Interviewer: The target is a DUF86 domain-containing protein from Chloroflexota: MKNDVVNLIDMKFACERIRTIVDGVDIDDFVLDEQATYAVSFELLALGEASKHVYSSTRHDLDDIPWQDLRLMRNMLAHEHFTINPRTLYRTAVYDVPAIEKALDDYLSRYRLDKA

The starting minibinder is: PLTPEEIAKLTLKEVVKGILDLWPKEDEDPDDPEIEAEIAAYMGEFMKRMQEEGAEPFEVFNRLADEVAEDEAQ

Predicted starting complex, target first:
């Protein structure tokens, strides 16, 4: 449980950075912005890397988080330079990541670990 | 462990199964460098075929993973 806190916080920071990168950015502008696409890819890789260290008991408690998808994304991004379509990166960042961030915030708040 | 040439002869479903079998289970060490290298070899073949087919890797992987799970439930 205690080792999970660091990994969950790392996941939360990655989610916050992704949200900041795509805030107010539409998909057409995002896909043309190589710096933004690399930054989102880096943070998704960091998100997946941290997620693989979360213990199974905590993953079961946070079963709304798509743990297998995060690991898969990390393996795809880490093995080759990302070959994932920038539109897929944007949709992940805009439609999937916010729910992950909320689940992490709710969980960490219950254990008084989110101190700002 | 299979060589890249041997992995290249597997069906795509067998490649996905290889990756799933190698993923650390429960709380096994997620950072074992030999396991990571083996996963990378299978993942390289998978991604190569996805590029050749013009397919979306994430959707194809998850579809095949579901098929592997169904087979193992038999």
């Amino acid at each position: 449980m205690k080792n999970d806190v660091v990994n969950l916080i790392d996941m939360k920071f990655a989610c916050e950075r992704i949200r900041t990168i795509v805030d107010g950015v539409d998909i057409d502008d995002f896909v043309l912005d190589e710096q933004a696409t690399y930054a989102v890819s880096f943070e998704l890789l960091a998100l997946g890397e941290a997620s693989k260290h979360v213990y199974s008991s905590t993953r079961h408690d946070l079963d709304d988080i798509p743990w297998q998808d995060l690991r898969l994304m990390r393996n795809m991004l880490a093995h080759e330079h990302f070959t994932i379509n920038p539109r897929t990166l944007y949709r992940t960042a805009v439609y999937d990541v916010p729910a992950i961030e909320k689940a992490l915030d709710d969980y960490l708040s219950r254990y008084r670990l989110d101190k700002a | 462990p299979l060589t890249p040439e041997e992995i290249a002869k597997l069906t795509l479903k067998e490649v996905v199964k290889g990756i799933l079998d190698l993923w650390p289970k429960e709380d096994e060490d997620p950072d074992d460098p030999e396991i990571e290298a083996e996963i990378a070899a299978y993942m390289g073949e998978f991604m190569k075929r996805m590029q050749e087919e013009g397919a979306e890797p994430f959707e194809v992987f998850n579809r095949l993973a579901d098929e592997v799970a169904e087979d193992e439930a038999q």

Designer: All structures and binding outcomes here are computed predictions rather than measurements.

Interviewer: The binder's Asn62 hydrogen-bonds to target Asp69. How does N62D stack up against the starting design on predicted binding?

Designer: Behind it. The hydrogen bond gives way to two negative side chains close together, which probably repel. The starting design remains the running best.

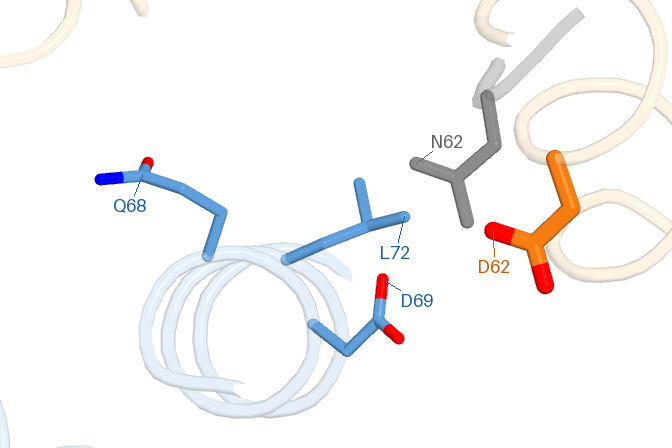
N62D beside target Gln68, Asp69 and Leu72, with the old side chain gray, the new one orange and target residues blue. Each close-up shows one of several predicted models, with close polar atoms joined by dashes; the text goes by what most predictions agree on, which may be fewer bonds.

Interviewer: Phe58, in the binder's fourth helix, rests against target Asp69, Leu72 and Met73. Where does F58R stand relative to the running best?

Designer: Far behind in predicted binding. No reliable bound arrangement emerges, plausibly because a charged side chain suits this largely nonpolar patch poorly.

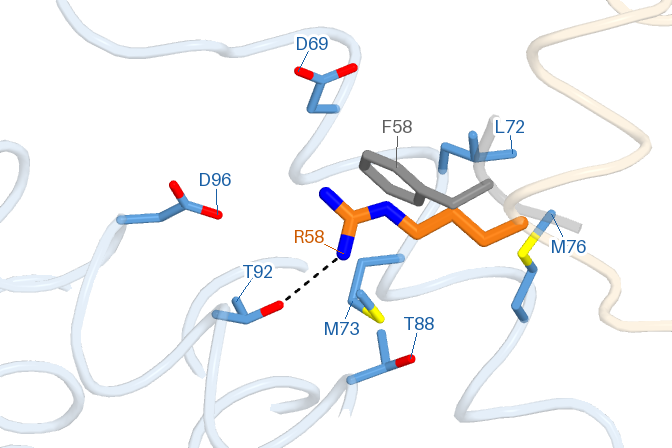
F58R with target residues including Asp69, Leu72, Met73 and Met76.

Interviewer: Glu36, in the binder's third helix, forms salt bridges with target Lys52 and Arg74. Does E36Q push predicted affinity up or down?

Designer: Sharply down. Gln36 holds no lasting contact, and binder Asp27 lets go of target Tyr55 and Ser56, though binder Trp23 picks up target Asn75. Glutamine is nearly the same shape as glutamate, so the missing charge is the likely cause.

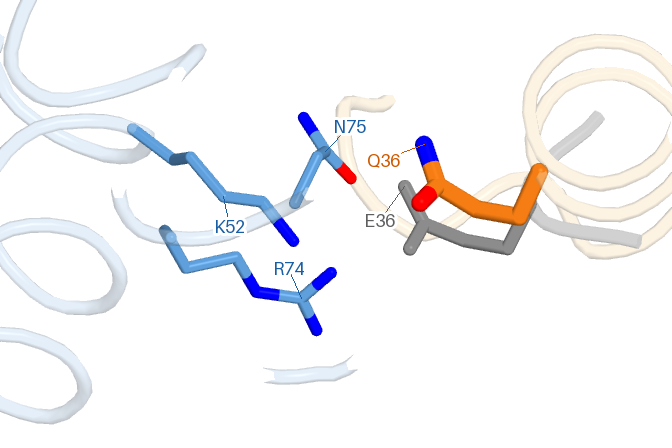
E36Q with target Lys52, Arg74 and Asn75.

Interviewer: Along the same helix, binder Met47 lies against target Met76. Is M47R a gain, a loss or neutral?

Designer: A large predicted loss, with the binder's placement left uncertain. Two methionines can make a snug nonpolar contact, which arginine's charged tip probably disrupts.

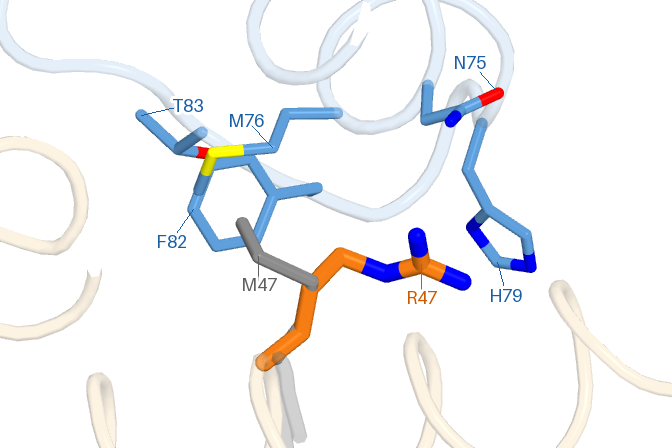
M47R with target residues including Met76, His79 and Phe82.

Interviewer: Glu26, in the binder's second helix, hydrogen-bonds to target Ser56. How does E26F compare with the running best?

Designer: It is predicted to fall far behind. Phe26 leans on target Lys52 and Arg71, while binder Asp27 trades target Tyr55 and Ser56 for a salt bridge to Arg71. A ring seems a poor substitute for an acid among these positive residues.

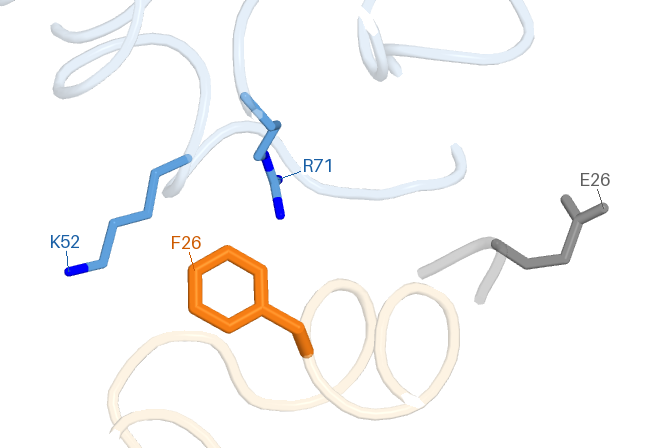
E26F with target Lys52 and Arg71, the old binder laid onto the new pose.

Interviewer: E36Y+F61I changes the binder's partner for target Lys52 and Arg74, along with Phe61, which touches target Leu72 from the fourth helix. Where does this design stand?

Designer: Far behind the running best in the predictions, without a dependable complex. Losing the acid could be enough, given E36Q, but the mutations' effects cannot be separated.

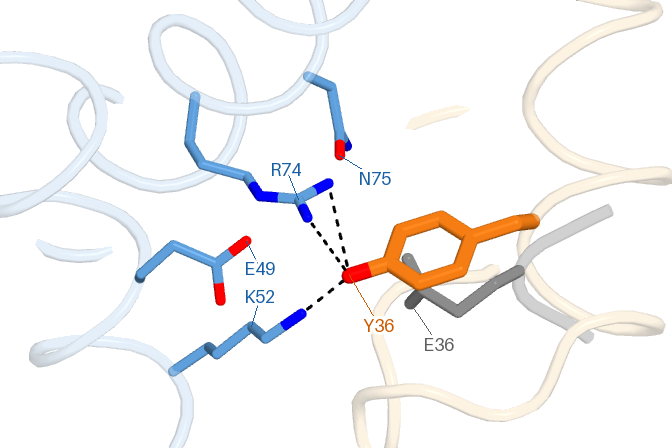
E36Y with target Glu49, Lys52, Arg74 and Asn75.

Interviewer: F61S alone removes the ring that meets target Leu72. Does expected affinity rise or fall?

Designer: It falls steeply. The binder shifts, bringing Ser61 against target Met76. Its Ile19 and Leu20 reach target Leu72, while its Trp23 loses that contact. The bulky ring probably helps set how the binder sits.

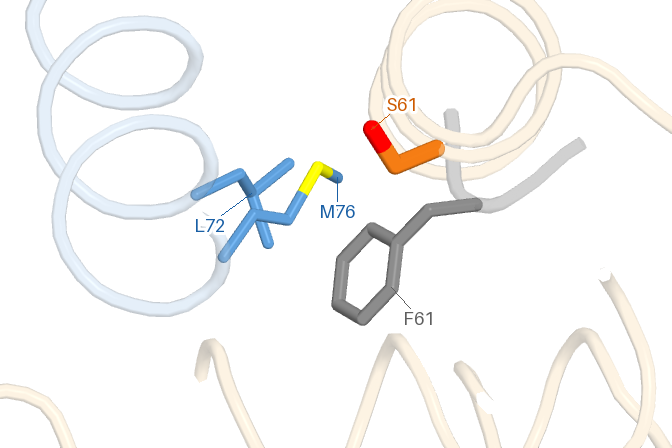
F61S with target Leu72 and Met76.

Interviewer: Ala40, in the binder's third helix, only grazes target His79. Would you label A40E a gain, a loss or neutral?

Designer: A predicted loss. Glu40 forms a salt bridge with target Arg74, but binder Glu36 loses its own bridge to that residue. The acids may simply compete for one partner.

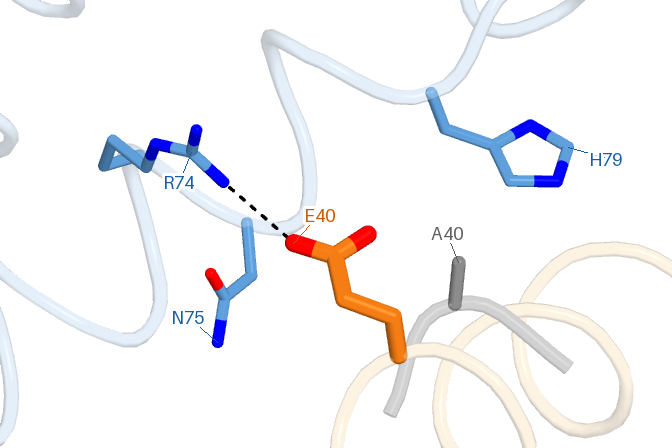
A40E with target Arg74, Asn75 and His79.

Interviewer: E36K reverses the charge that pairs with target Lys52 and Arg74. How does it stack up against the running best?

Designer: Far behind on computed binding, with no trustworthy placement. Lysine would face positive residues and probably be repelled. Together with the glutamine and tyrosine designs, this points to a need for negative charge here.

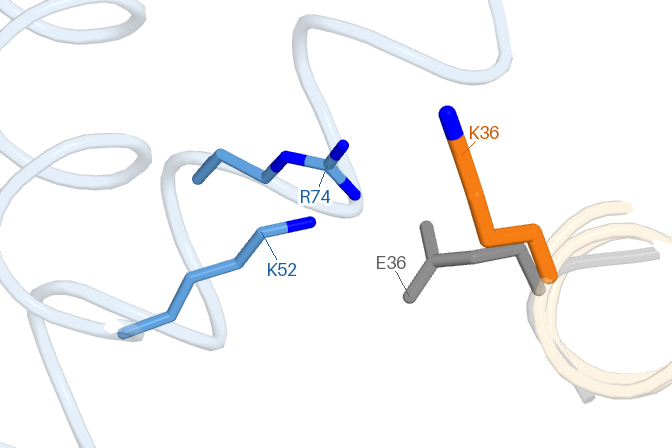
E36K laid onto the earlier design's pose, with target Lys52 and Arg74.

Interviewer: Met43, in the binder's third helix, sits against target Asn75. Where does M43N stand on predicted binding?

Designer: About level with the running best, so it is not kept. Asn43 still touches target Asn75 and adds a hydrogen bond to its backbone. Binder Glu26 gains salt bridges while binder Asp27 loses contacts, so the changes may cancel.

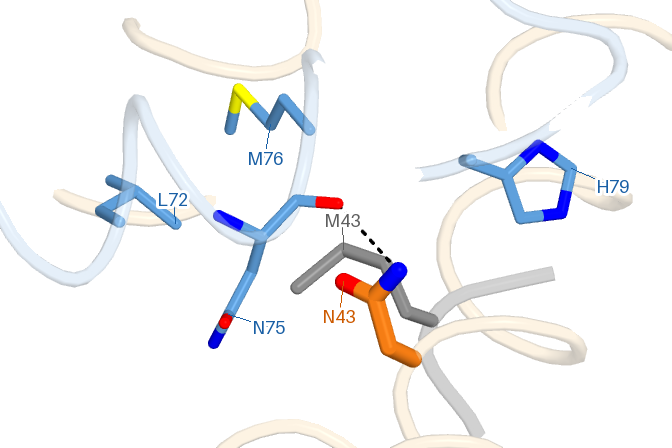
M43N with target Leu72, Asn75, Met76 and His79.

Interviewer: Back to binder Glu26 and its hydrogen bond to target Ser56. Does E26R move affinity up or down?

Designer: Far down, the prediction says, and the complex is too uncertain to read contacts from. Target Lys52, Arg59 and Arg71 are nearby, so another positive charge is probably unwelcome.

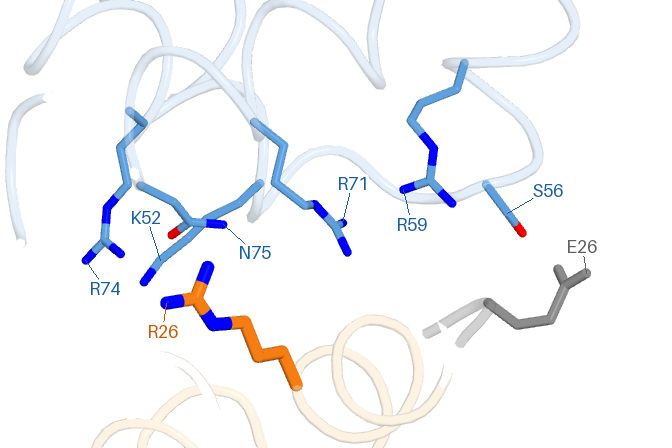
E26R laid onto the earlier design's pose, with target residues including Lys52, Ser56, Arg59 and Arg71.

Interviewer: Ala65, in the binder's fourth helix, has no consistent target contact. Is A65S a gain, a loss or neutral?

Designer: Roughly neutral for predicted binding, and it is not carried forward. Serine finds no steady partner either, which probably explains why little changes.

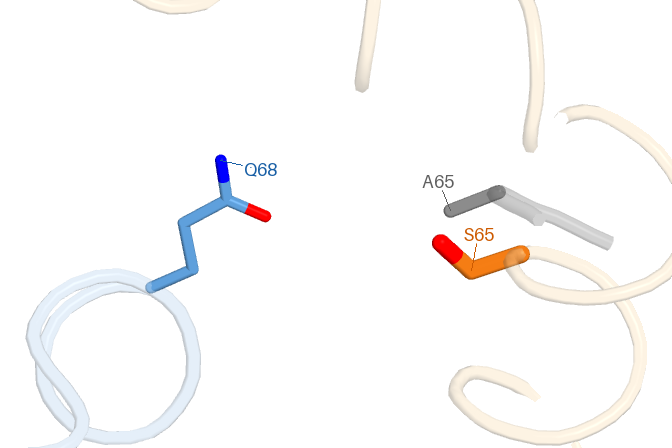
A65S with target Gln68.

Interviewer: F58M replaces the binder ring lying on target Asp69, Leu72 and Met73. How does it compare with the running best?

Designer: It comes out ahead in predicted binding and becomes the running best. Met58 keeps those contacts and reaches target Met76, as does binder Phe46, though binder Trp23 loses target Gln68. A flexible nonpolar chain may fit this patch better than a rigid ring, without the charge that arginine brings.

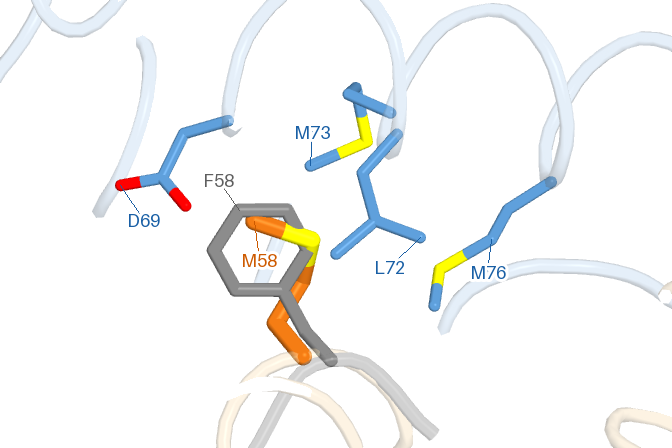
F58M with target Asp69, Leu72, Met73 and Met76.

Interviewer: In this design, binder Glu26 makes a backbone hydrogen bond to target Arg59, and Glu56, in a binder loop, hydrogen-bonds to target Thr88. Where does E26K+E56A stand?

Designer: Far behind the running best as modelled, with no convincing bound arrangement. Repulsion of Lys26 would agree with E26R, but removing Glu56 may contribute too.

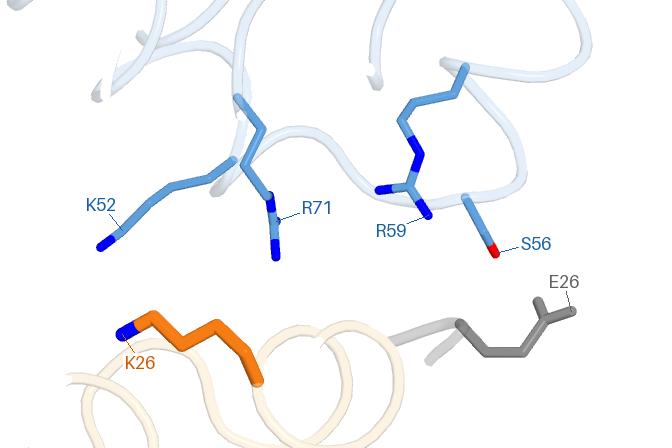
E26K laid onto the earlier design's pose, with target Lys52, Ser56, Arg59 and Arg71.

Interviewer: Pro4 and Leu12, in the binder's first and second helices, have no regular target partners. Does P4K+L12T push predicted affinity up or down?

Designer: Up, and both join F58M in the running best. Neither new residue steadily touches the target. Binder Trp23 regains target Gln68 and hydrogen-bonds to target Asn75, and binder Glu26 bridges to target Lys52 as binder Asp31 loses that bridge. The effect looks indirect, and neither mutation can be credited alone.

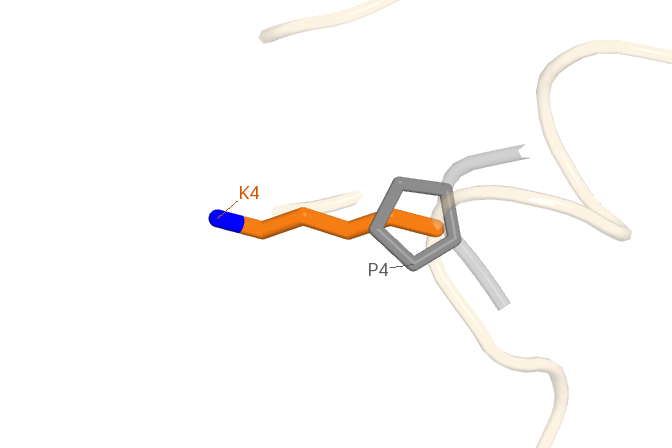
P4K, with no target residue close enough to be drawn.

Interviewer: Pro24, in the binder's second helix, has no stable target contact at this stage. Is P24E a gain, a loss or neutral?

Designer: A predicted gain, so it is kept. Glu24 has no steady partner either. Binder Met43 reaches target Leu72 and binder Phe61 reaches target Gln68, while the hydrogen bond to target Thr88 disappears. Replacing proline might relax the helix, but the contacts do not settle the reason.

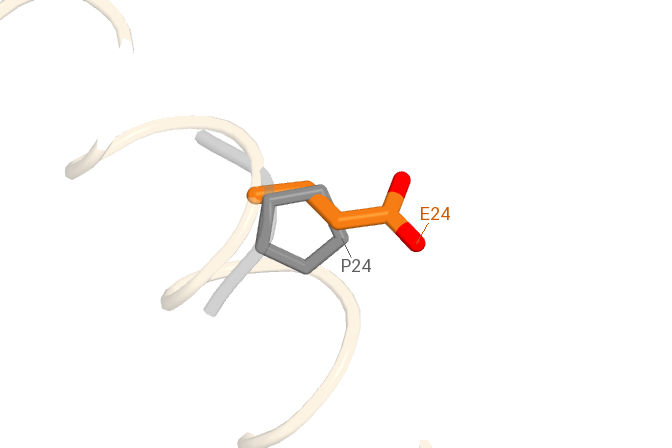
P24E, with no target residue near enough to show.

Interviewer: Next door, binder Lys25 also lacks a steady target partner. How does K25L stack up against the running best?

Designer: Roughly level in predicted binding, so lysine stays. Leucine does not engage the target either, suggesting that this side chain matters little to the interface.

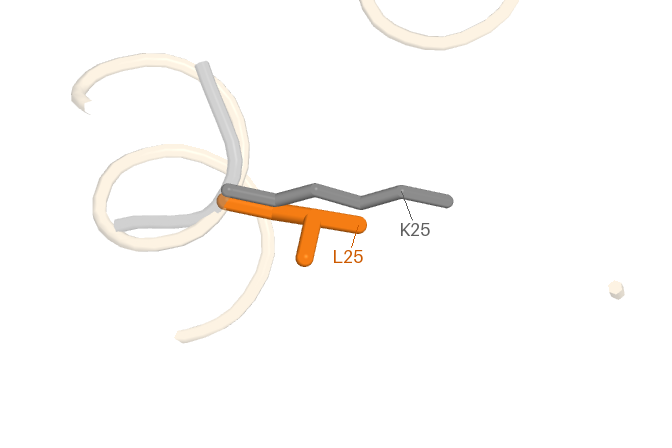
K25L, with no target residue within drawing range.

Interviewer: Asp27, in the binder's second helix, now forms salt bridges with target Arg59 and Arg71, and Gln51, in its third, just brushes target Phe82. Where does D27E+Q51D stand?

Designer: Behind the running best on predicted binding, so neither is kept. Glu27 retains both bridges, and Asp51 has no lasting contact. Binder Glu26 loses its bridge to target Arg71, and binder Phe61 loses target Gln68. The longer acid may crowd its neighbour, though either mutation could be responsible.

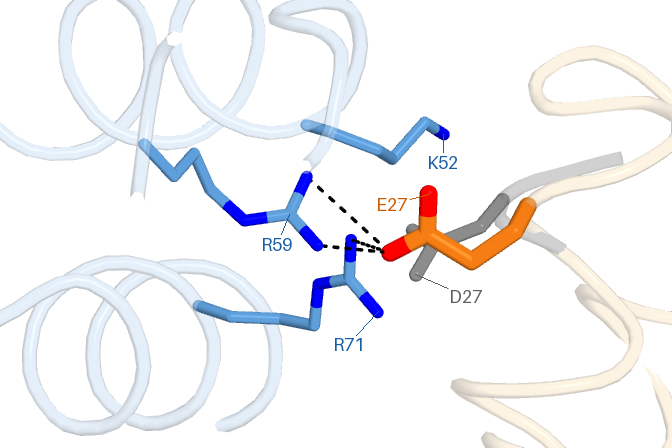
D27E with target Lys52, Arg59 and Arg71.

Interviewer: Which design is best overall?

Designer: The one carrying P4K+L12T+P24E+F58M. Its predicted binding is far better than the starting design's, and its interface is modelled with confidence.

Its sequence is: PLTKEEIAKLTTKEVVKGILDLWEKEDEDPDDPEIEAEIAAYMGEFMKRMQEEGAEPMEVFNRLADEVAEDEAQ

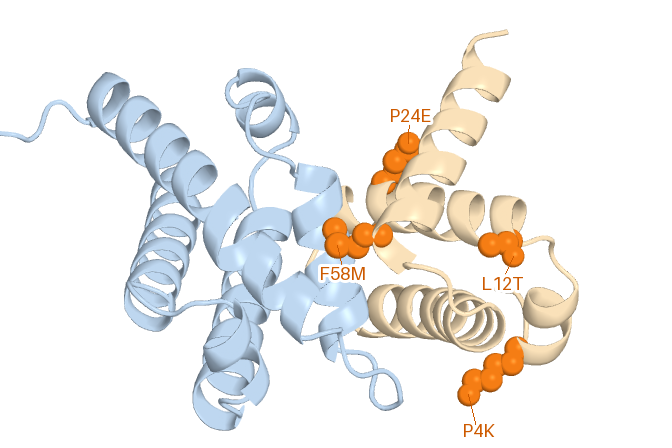
The whole final complex, with the target pale blue, the binder pale orange and the side chains that differ from the start as orange spheres.

Interviewer: What does this target want from a binder?

Designer: The predictions favor acids facing its positive patch. Binder Glu36 pairs with target Lys52 and Arg74, binder Glu26 with target Lys52 and Arg71, and binder Asp27 with target Arg59 and Arg71. Every design that gives up the acid at position 26 or 36 fares far worse, whether the replacement is neutral or positive.

They also favor sizeable nonpolar side chains around target Leu72 and Met76, supplied by binder Trp23, Met47, Met58 and Phe61, with Pro57 and Met43 alongside. Methionine does better than phenylalanine at 58, and position 43 tolerates asparagine. Hydrogen bonds border this patch, from binder Trp23 to target Asn75 and from binder Asn62 to target Gln68 and Asp69.

The predictions argue against arginine at binder positions 47 and 58, a small polar residue at 61, an acid at 62 beside target Asp69, and an extra acid at 40, where it appears to compete with Glu36. Positions without direct contacts are worth exploring too, since some mutations there improve predicted binding, perhaps by adjusting how the contacting side chains meet the target.